The target was a MmcQ/YjbR family DNA-binding protein from Microbacteriaceae.

Target sequence: MTQPSFALNSYEGLDACLLSYGRAEASYPFGPGARVYKVVGKMFALIGEPEREDETLSLTLKGPVLQNELLVRDFAAIRPGYHMNKQHWITITIDGSVADSLLEELIAESYELVFRPLPRAVRDAHES

Starting antibody Fv, numbered sequentially along each chain: VH: QVQLQESGPGLVKPSQTLSLTCSFSGFSLSTQGYSIGWIRQPSGKGLEWLAYIRYFGSTVYNPSLKSRLTISKDTSKNQVSLKITSVTAADTAVYFCARLLLLIFDYWGQGTLVTVSS VL: DIQMTQSTSSLSASVGDRVTITCRASQRISNALAWYQQKPGKAVKLLIYYTNRLQSGVPSRFSGSGSGTDYTLTISSLQQEDFATYFCQQDYNFVLTFGQGTKLEIK

Co-folded model of the target and the binder:
């Protein structure tokens, strides 16, 4: 079933969408300004909160290497992930130039890439 | 080289289930982040997107047809299947499968005609 | 759902002409727009994605532009092989929708 649409070019919509994933938990392990989203202790997303009024928030996600290269090439708002494995992570400036549908695709993919490789016992514990 | 090919029954009677298969080669769904989608075109008319399946197994359906559609994949065979239940003459069309990357259909099959007729 | 309207269903032009095909979205789509070419008996071909990015292998005479709700495909010097039907497609939301198509006929 299609999930409800979120207004993903906003902090409130991103936070709601990311927390809608199974066993998603948010925290600030690096202090204020970087809200980290984890599933079973593994990061699948990070929101970079702006420090200045003229800055905008960012979203860091995991993705396949080839897909990430195309995104960085094709979108000015997308760059390799800062302080992350640059091949597997991207950082997106949330300025409206990346459509909500594409953001949702990338979020869903990041969650799956992190959750799917977990051992079956770990994945199934949530369902019990 | 990227190739996709549709196969289907050609003729289906009303009320039956239409089953289609997309066979593809020249790329890996999981390694490269691709999805496979289905699009149809009634004679002399425009294109209508039906569904796509992501490499990790989740599915997205056109809401206007969702109750009648099932898309699935068989990774070991490099195949994606679409079923449409309770068909009518309105389901007569050329059916295409296509590779989807970041919501863009970058390679298409040549299409297969399905006619729904008594 | 986002409706995509191609107001011209058929267009005639001569080889060498500059041709522009238009597409209008029922709401703003933030440049999430692609153009496709369809010829009888052949697979559909992606030409342009994200409004103005040329797909690999597509001749440079094809270009795309636009913003907001109004988008165009331009063929700078029409060739005989460009006889086809052209569709736009939006991917701004989950329900992927196409324009009705513009058939380009060569005089």
């Amino acid at each position: 079933m299609t999930q409800p649409s979120f207004a993903l070019n906003s902090y409130e919509g991103l936070d709601a969408c990311l927390l809608s994933y199974g066993r998603a938990e948010a925290s600030y392990p690096f202090g204020p300004g970087a809200r980290v989203y984890k599933v079973v202790g593994k990061m699948f997303a990070l929101i970079g909160e702006p420090e200045r009024e003229d800055e905008t928030l960012s979203l860091t996600l995991k993705g396949p290497v080839l897909q990430n290269e195309l995104l960085v090439r094709d979108f000015a708002a997308i760059r390799p992930g800062y302080h992350m494995n640059k091949q597997h992570w991207i950082t997106i400036t949330i300025d409206g130039s990346v459509a909500d549908s594409l953001l949702e695709e990338l979020i869903a993919e990041s969650y799956e890439l992190v959750f799917r490789p977990l051992p079956r016992a770990v994945r199934d514990a949530h369902e019990s | 080289q990227v190739q996709l090919q549709e196969s289907g029954p050609g003729l289906v009677k009303p009320s039956q289930t239409l089953s289609l298969t997309c066979s593809f080669s020249g790329f890996s769904l999981s390694t490269q982040g691709y999805s496979i989608g289905w699009i149809r075109q009634p004679s002399g008319k425009g294109l209508e997107w039906l569904a796509y399946i992501r490499y990790f197994g989740s599915t997205v359906y056109n809401p206007s047809l969702k109750s009648r559609l099932t898309i699935s994949k068989d990774t070991s065979k490099n195949q994606v299947s679409l079923k449409i239940t309770s068909v009518t003459a309105a389901d007569t069309a050329v059916y295409f499968c296509a590779r989807l990357l970041l919501l863009i259909f970058d390679y298409w099959g040549q299409g297969t005609l399905v006619t729904v007729s008594s | 759902d986002i409706q995509m309207t191609q107001s011209t269903s058929s267009l005639s032009a001569s080889v060498g002409d500059r041709v522009t095909i238009t597409c209008r979205a029922s709401q703003r789509i933030s440049n999430a727009l692609a153009w496709y070419q369809q010829k009888p008996g052949k697979a559909v071909k992606l030409l342009i994605y994200y409004t103005n990015r040329l797909q690999s292998g597509v001749p440079s005479r094809f270009s795309g532009s636009g913003s907001g709700t109004d988008y165009t495909l331009t063929i700078s010097s029409l060739q005989q092989e460009d006889f086809a039907t052209y569709f736009c497609q939006q991917d701004y939301n989950f329900v992927l929708t196409f324009g009705q198509g513009t058939k380009l006929e060569i005089k």

All structures and binding changes were predicted by computation, and none was confirmed by measurement.

Carrying heavy F56→R + L101→Y, the first mutant was predicted to be greatly impaired in binding relative to the starting design. Heavy F56, in CDR-H2, had rested against target A108, E109 and E112, while heavy L101, in CDR-H3, had only grazed target Q67 and L70. The mutant could not be placed reliably on the target, so its contacts were unknown, and neither substitution could be blamed alone. Both were dropped.

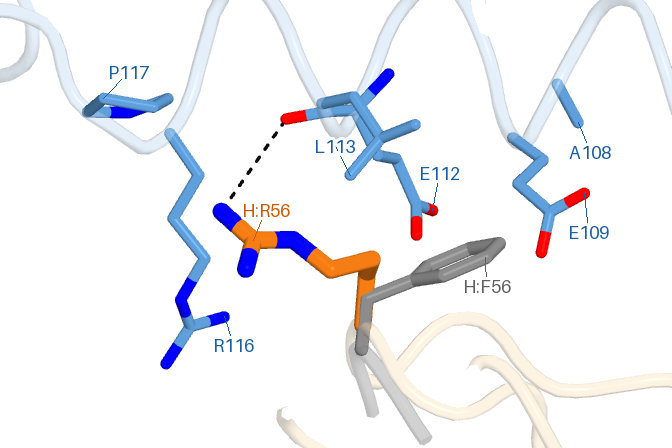
Heavy F56→R is shown near target A108, E109 and E112, with the old side chain gray, the new one orange and target residues blue. These views use one predicted model apiece and draw its polar contacts as dashes; the description keeps to bonds found in a majority of the models.

With light N93→S, the binder was expected to attach more firmly than the starting design. Both side chains at this CDR-L3 position merely brushed target S101, and neighboring light F94 stopped packing against target E104. These contacts did not explain the gain. The mutant became the current lead.

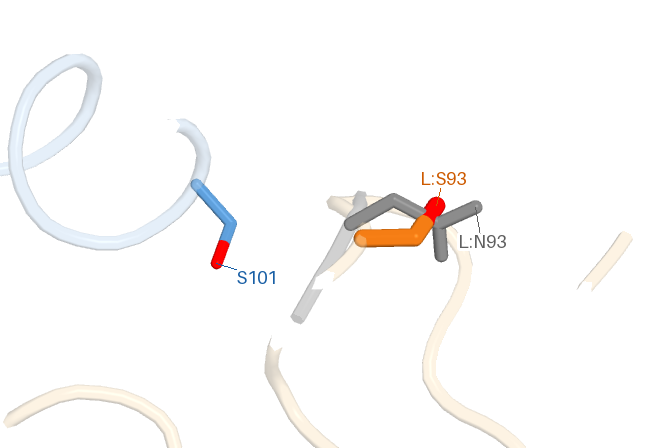
Light N93→S is shown beside target S101.

The modeled complex suggested that heavy S30→E + Y55→W tightened binding over the current lead. In CDR-H1, heavy S30 had lacked a stable partner, whereas glutamate formed a salt bridge with target R116. In CDR-H2, tryptophan preserved the tyrosine's hydrogen bond to target E109 and laid its larger ring against target L113. The heavy G33 backbone also gained a hydrogen bond to target Q67. Charge pairing, added nonpolar contact or both could have helped, and the pair was carried forward.

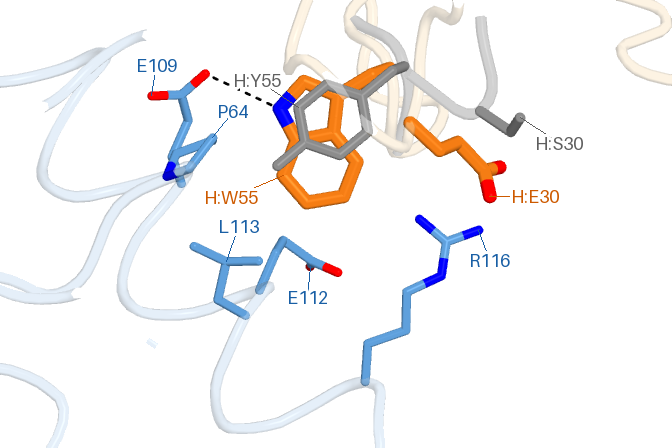
Heavy S30→E + Y55→W is shown with target E109, L113 and R116.

As for light F94→S, the mutant was predicted to bind more tightly than the current lead. The CDR-L3 phenylalanine had by then only skimmed target Q3 and S101, and serine made similarly faint contact with target S101 and E104. Removing a poorly buried ring from polar surroundings may have been favorable, even though light Y49 lost its hydrogen bond and packing with target D74. The serine was kept.

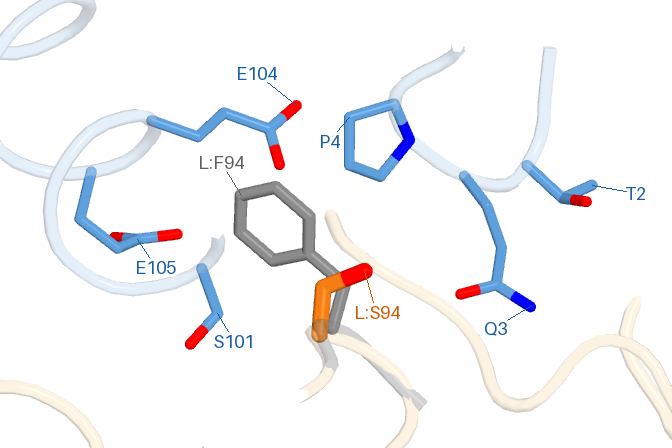
Light F94→S is shown near target Q3, S101 and E104.

Heavy L103→V made computed binding weaker. This CDR-H3 leucine had packed against target S101 and E105, which the shorter valine scarcely reached. Elsewhere, heavy L102 gained contact with target L106, and light Y49 replaced light Y50 against target D74. The leucine's reach probably mattered more than these adjustments, and the current lead stood.

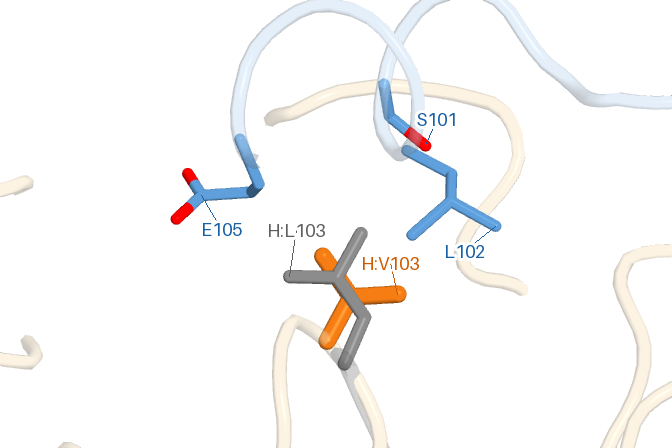
Heavy L103→V is shown with target S101, L102 and E105.

Carrying heavy G33→K + Y34→V and light A32→S + R53→K, the binder was improved in predicted binding over the current lead. Heavy K33, in CDR-H1, kept the backbone hydrogen bond to target Q67 and added packing against target P64, which glycine had no side chain to supply. Heavy position 34 had no lasting contact before or after. Light S32, in CDR-L1, came just within reach of target A99. Light K53, in CDR-L2, still lay against target D74 but lacked the arginine's hydrogen bond to its backbone. Heavy W55 also gained contact with target R116. The added packing was a plausible cause, although no single substitution could be credited, and all four were retained.

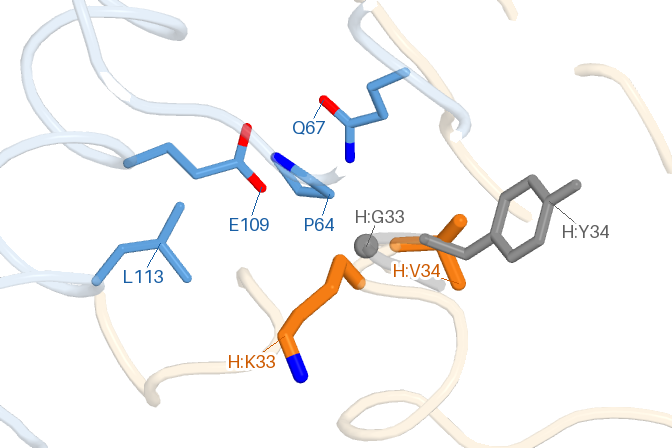
Heavy G33→K + Y34→V is shown near target P64 and Q67.

With heavy Y52→F, the binder was expected to attach about as firmly as the current lead. The CDR-H2 ring still rested on target E105, but the hydrogen bond to it disappeared with the hydroxyl. That bond was either worth little or offset by new contacts, from light Y49 to target D74 and from light S94 to target E104. Tyrosine stayed.

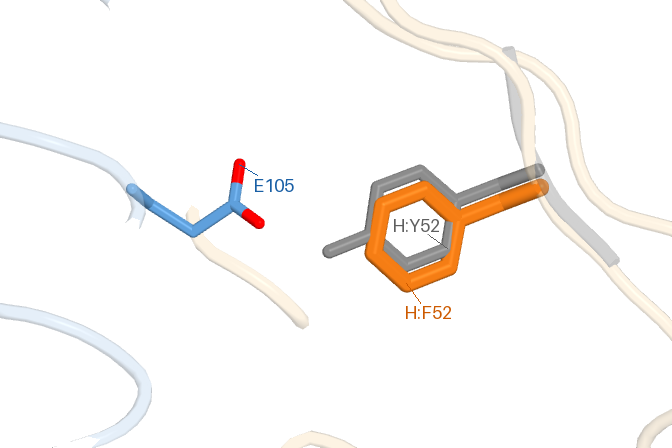
Heavy Y52→F is shown beside target E105.

Modeling suggested that heavy L101→W + L103→N greatly loosened binding. In CDR-H3, tryptophan extended the contact with target Q67 to target L70. Asparagine traded the leucine's packing against target S101, L102 and E105 for a hydrogen bond to the target S101 backbone. Heavy K33 lost its bond to target Q67, while the light chain gained bonds to target G96 and S101. Lost packing at heavy position 103 would fit the earlier valine result, but the bulky tryptophan could also have contributed. Neither was kept.

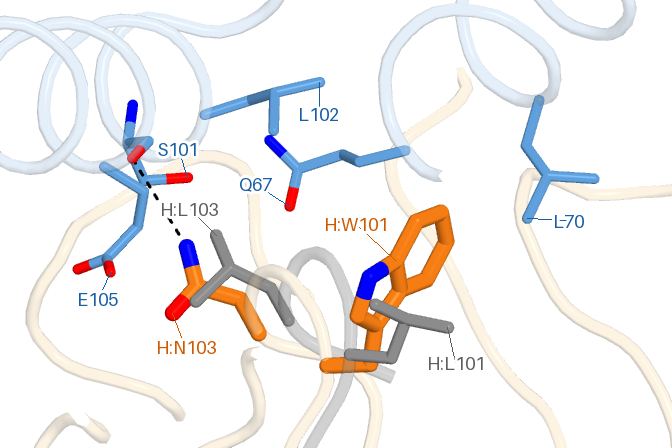
Heavy L101→W + L103→N is shown with target Q67, L70, S101, L102 and E105.

For heavy V60→R + light S32→A, the prediction was binding much like that of the current lead. The CDR-H2 arginine formed a salt bridge with target E104, where valine had made no steady contact, and restoring the light-chain alanine removed a faint touch on target A99. Salt bridges often barely repay the cost of stripping water from their charges, which may have applied here, or the substitutions may have canceled out. The pair was not adopted.

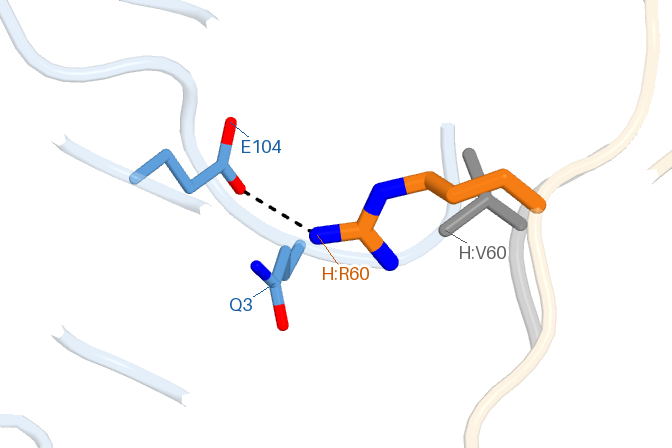
Heavy V60→R is shown near target Q3 and E104.

Heavy F56→Q made predicted binding far weaker. Phenylalanine had covered target A108, E109 and E112, with its backbone hydrogen-bonded to target R116. Glutamine retained only the contact with target E112, and heavy K33 and L101 lost interactions with target Q67. The ring probably suited this acidic helix because alanine and the carbon stems of glutamates offer a nonpolar surface that a flexible amide covers poorly. Phenylalanine was retained.

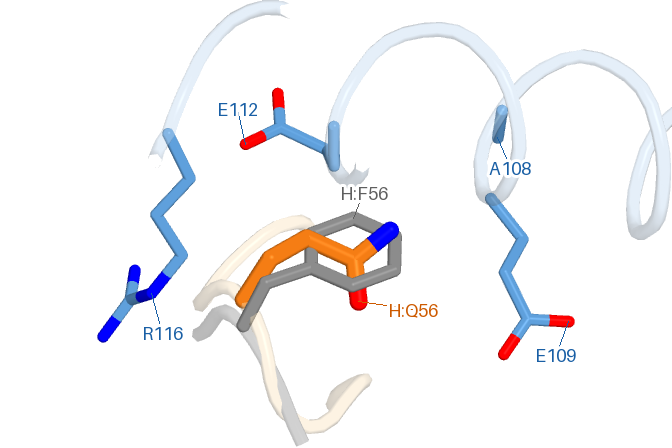
Heavy F56→Q is shown with target A108, E109, E112 and R116.

Carrying light K53→L, the binder was essentially unchanged in computed binding. Leucine lay against target D74 as lysine had, suggesting that this CDR-L2 position did not need a positive charge despite its acidic neighbor. The current lead kept its lysine.

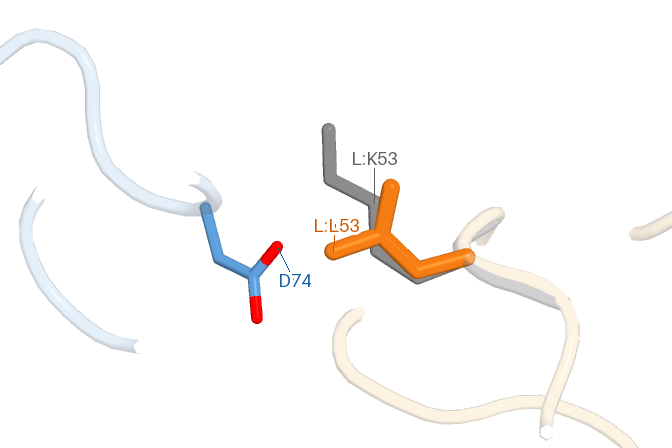
Light K53→L is shown beside target D74.

With heavy F56→K and light Y50→V + D91→G + S93→N, the binder was expected to attach far less firmly. In the current lead, heavy F56 had covered the helix around target E109, and light Y50 had packed against target F75. The light D91 backbone had hydrogen-bonded to target S101, which light S93 only brushed. No dependable arrangement emerged for the mutant complex. Losing heavy F56 was a likely contributor, given the glutamine result, but the light-chain effects could not be separated. All four were discarded.

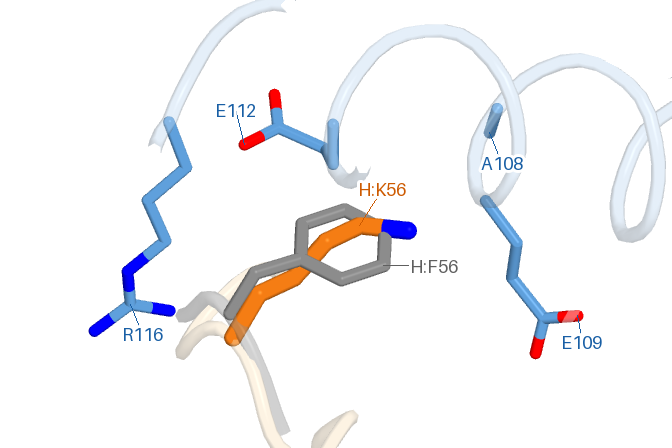
Heavy F56→K is shown near target A108, E109, E112 and R116.

The calculations suggested that heavy R54→K + G57→F, both in CDR-H2, sharply loosened binding. Heavy R54 had formed a salt bridge with target E105, while heavy G57 had no stable contact. The mutant's placement was too uncertain to assign new contacts. Lysine may have failed to reproduce arginine's pairing geometry, or phenylalanine may have strained a loop that relied on glycine's flexibility. The current lead stood.

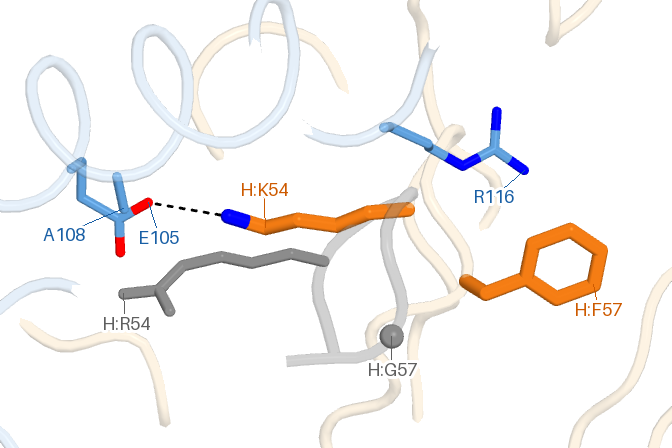
Heavy R54→K + G57→F is shown with target E105, A108 and R116.

As for heavy K33→N, the mutant was predicted to bind about as well as the current lead. Asparagine preserved both the packing against target P64 and the backbone hydrogen bond to target Q67, so lysine's charge and length appeared dispensable here in CDR-H1. The substitution was not taken forward.

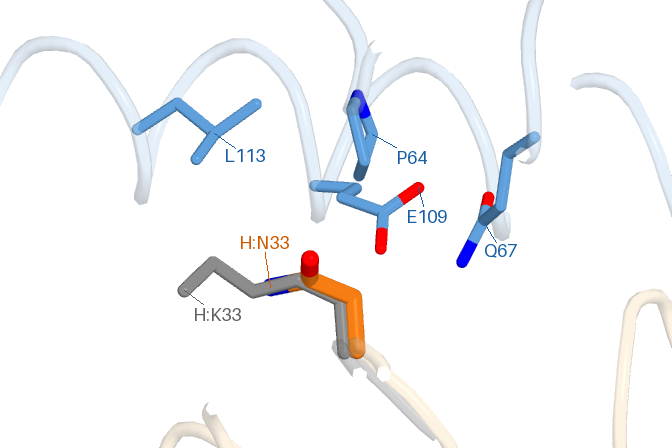
Heavy K33→N is shown near target P64 and Q67.

Heavy T59→A made no appreciable difference to predicted binding. Neither side chain at this CDR-H2 position steadily engaged the target, which fit the neutral outcome. Threonine remained.

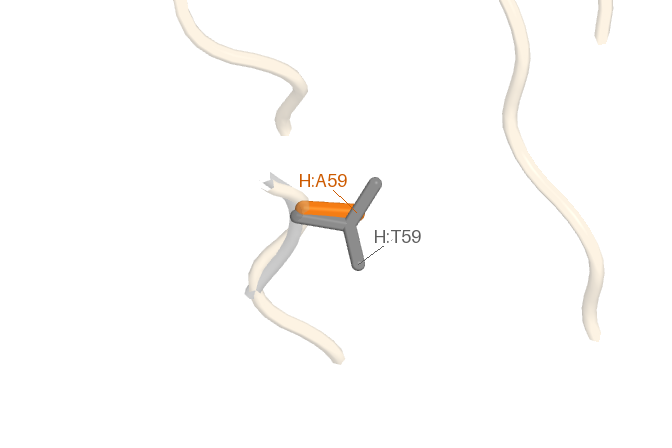
Heavy T59→A is shown with no target residue close enough to draw.

The best design overall carried heavy S30→E + G33→K + Y34→V + Y55→W and light A32→S + R53→K + N93→S + F94→S. It was predicted to bind far better than the starting design, and its interface was modeled with confidence.

Final sequence: VH: QVQLQESGPGLVKPSQTLSLTCSFSGFSLETQKVSIGWIRQPSGKGLEWLAYIRWFGSTVYNPSLKSRLTISKDTSKNQVSLKITSVTAADTAVYFCARLLLLIFDYWGQGTLVTVSS VL: DIQMTQSTSSLSASVGDRVTITCRASQRISNSLAWYQQKPGKAVKLLIYYTNKLQSGVPSRFSGSGSGTDYTLTISSLQQEDFATYFCQQDYSSVLTFGQGTKLEIK

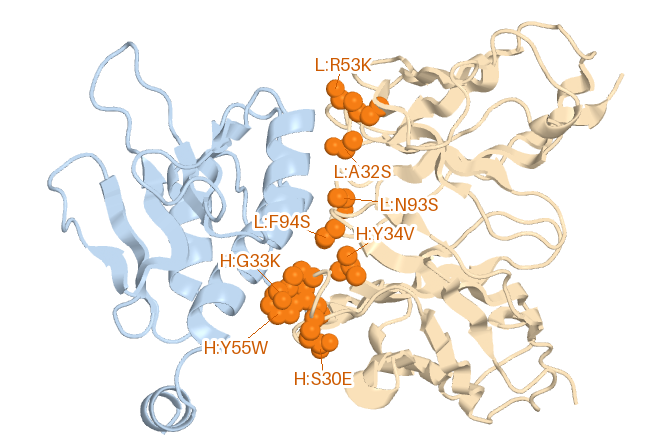
The whole final complex is shown with the target pale blue, the binder pale orange and side chains that differ from the start as orange spheres.

Taken together, the predictions favored a binder that gripped the helical stretch from target S101 to R116 with CDR-H2 and CDR-H3. The clearest preferences were for an aromatic ring at heavy 56, over target A108, E109 and E112, and a nonpolar side chain with leucine's reach at heavy 103, against target S101, L102 and E105. Arginine at heavy 54 facing target E105, glycine at heavy 57, tryptophan at heavy 55 and glutamate at heavy 30 were supported only by paired substitutions, and the heavy E30 salt bridge was not among the final contacts. Heavy L101 and L102 and light Y50 and Y92 supplied further packing, while the light D91 and Y92 backbones bonded to target S101, though none of these was varied alone.

Around that core, the predictions favored small serines at light 93 and 94, and tolerated alternatives that preserved packing at heavy 33, heavy 52 and light 53. They disfavored replacing heavy F56 with a polar side chain or shortening heavy L103, and an added hydrogen bond or salt bridge was no guarantee of tighter predicted binding.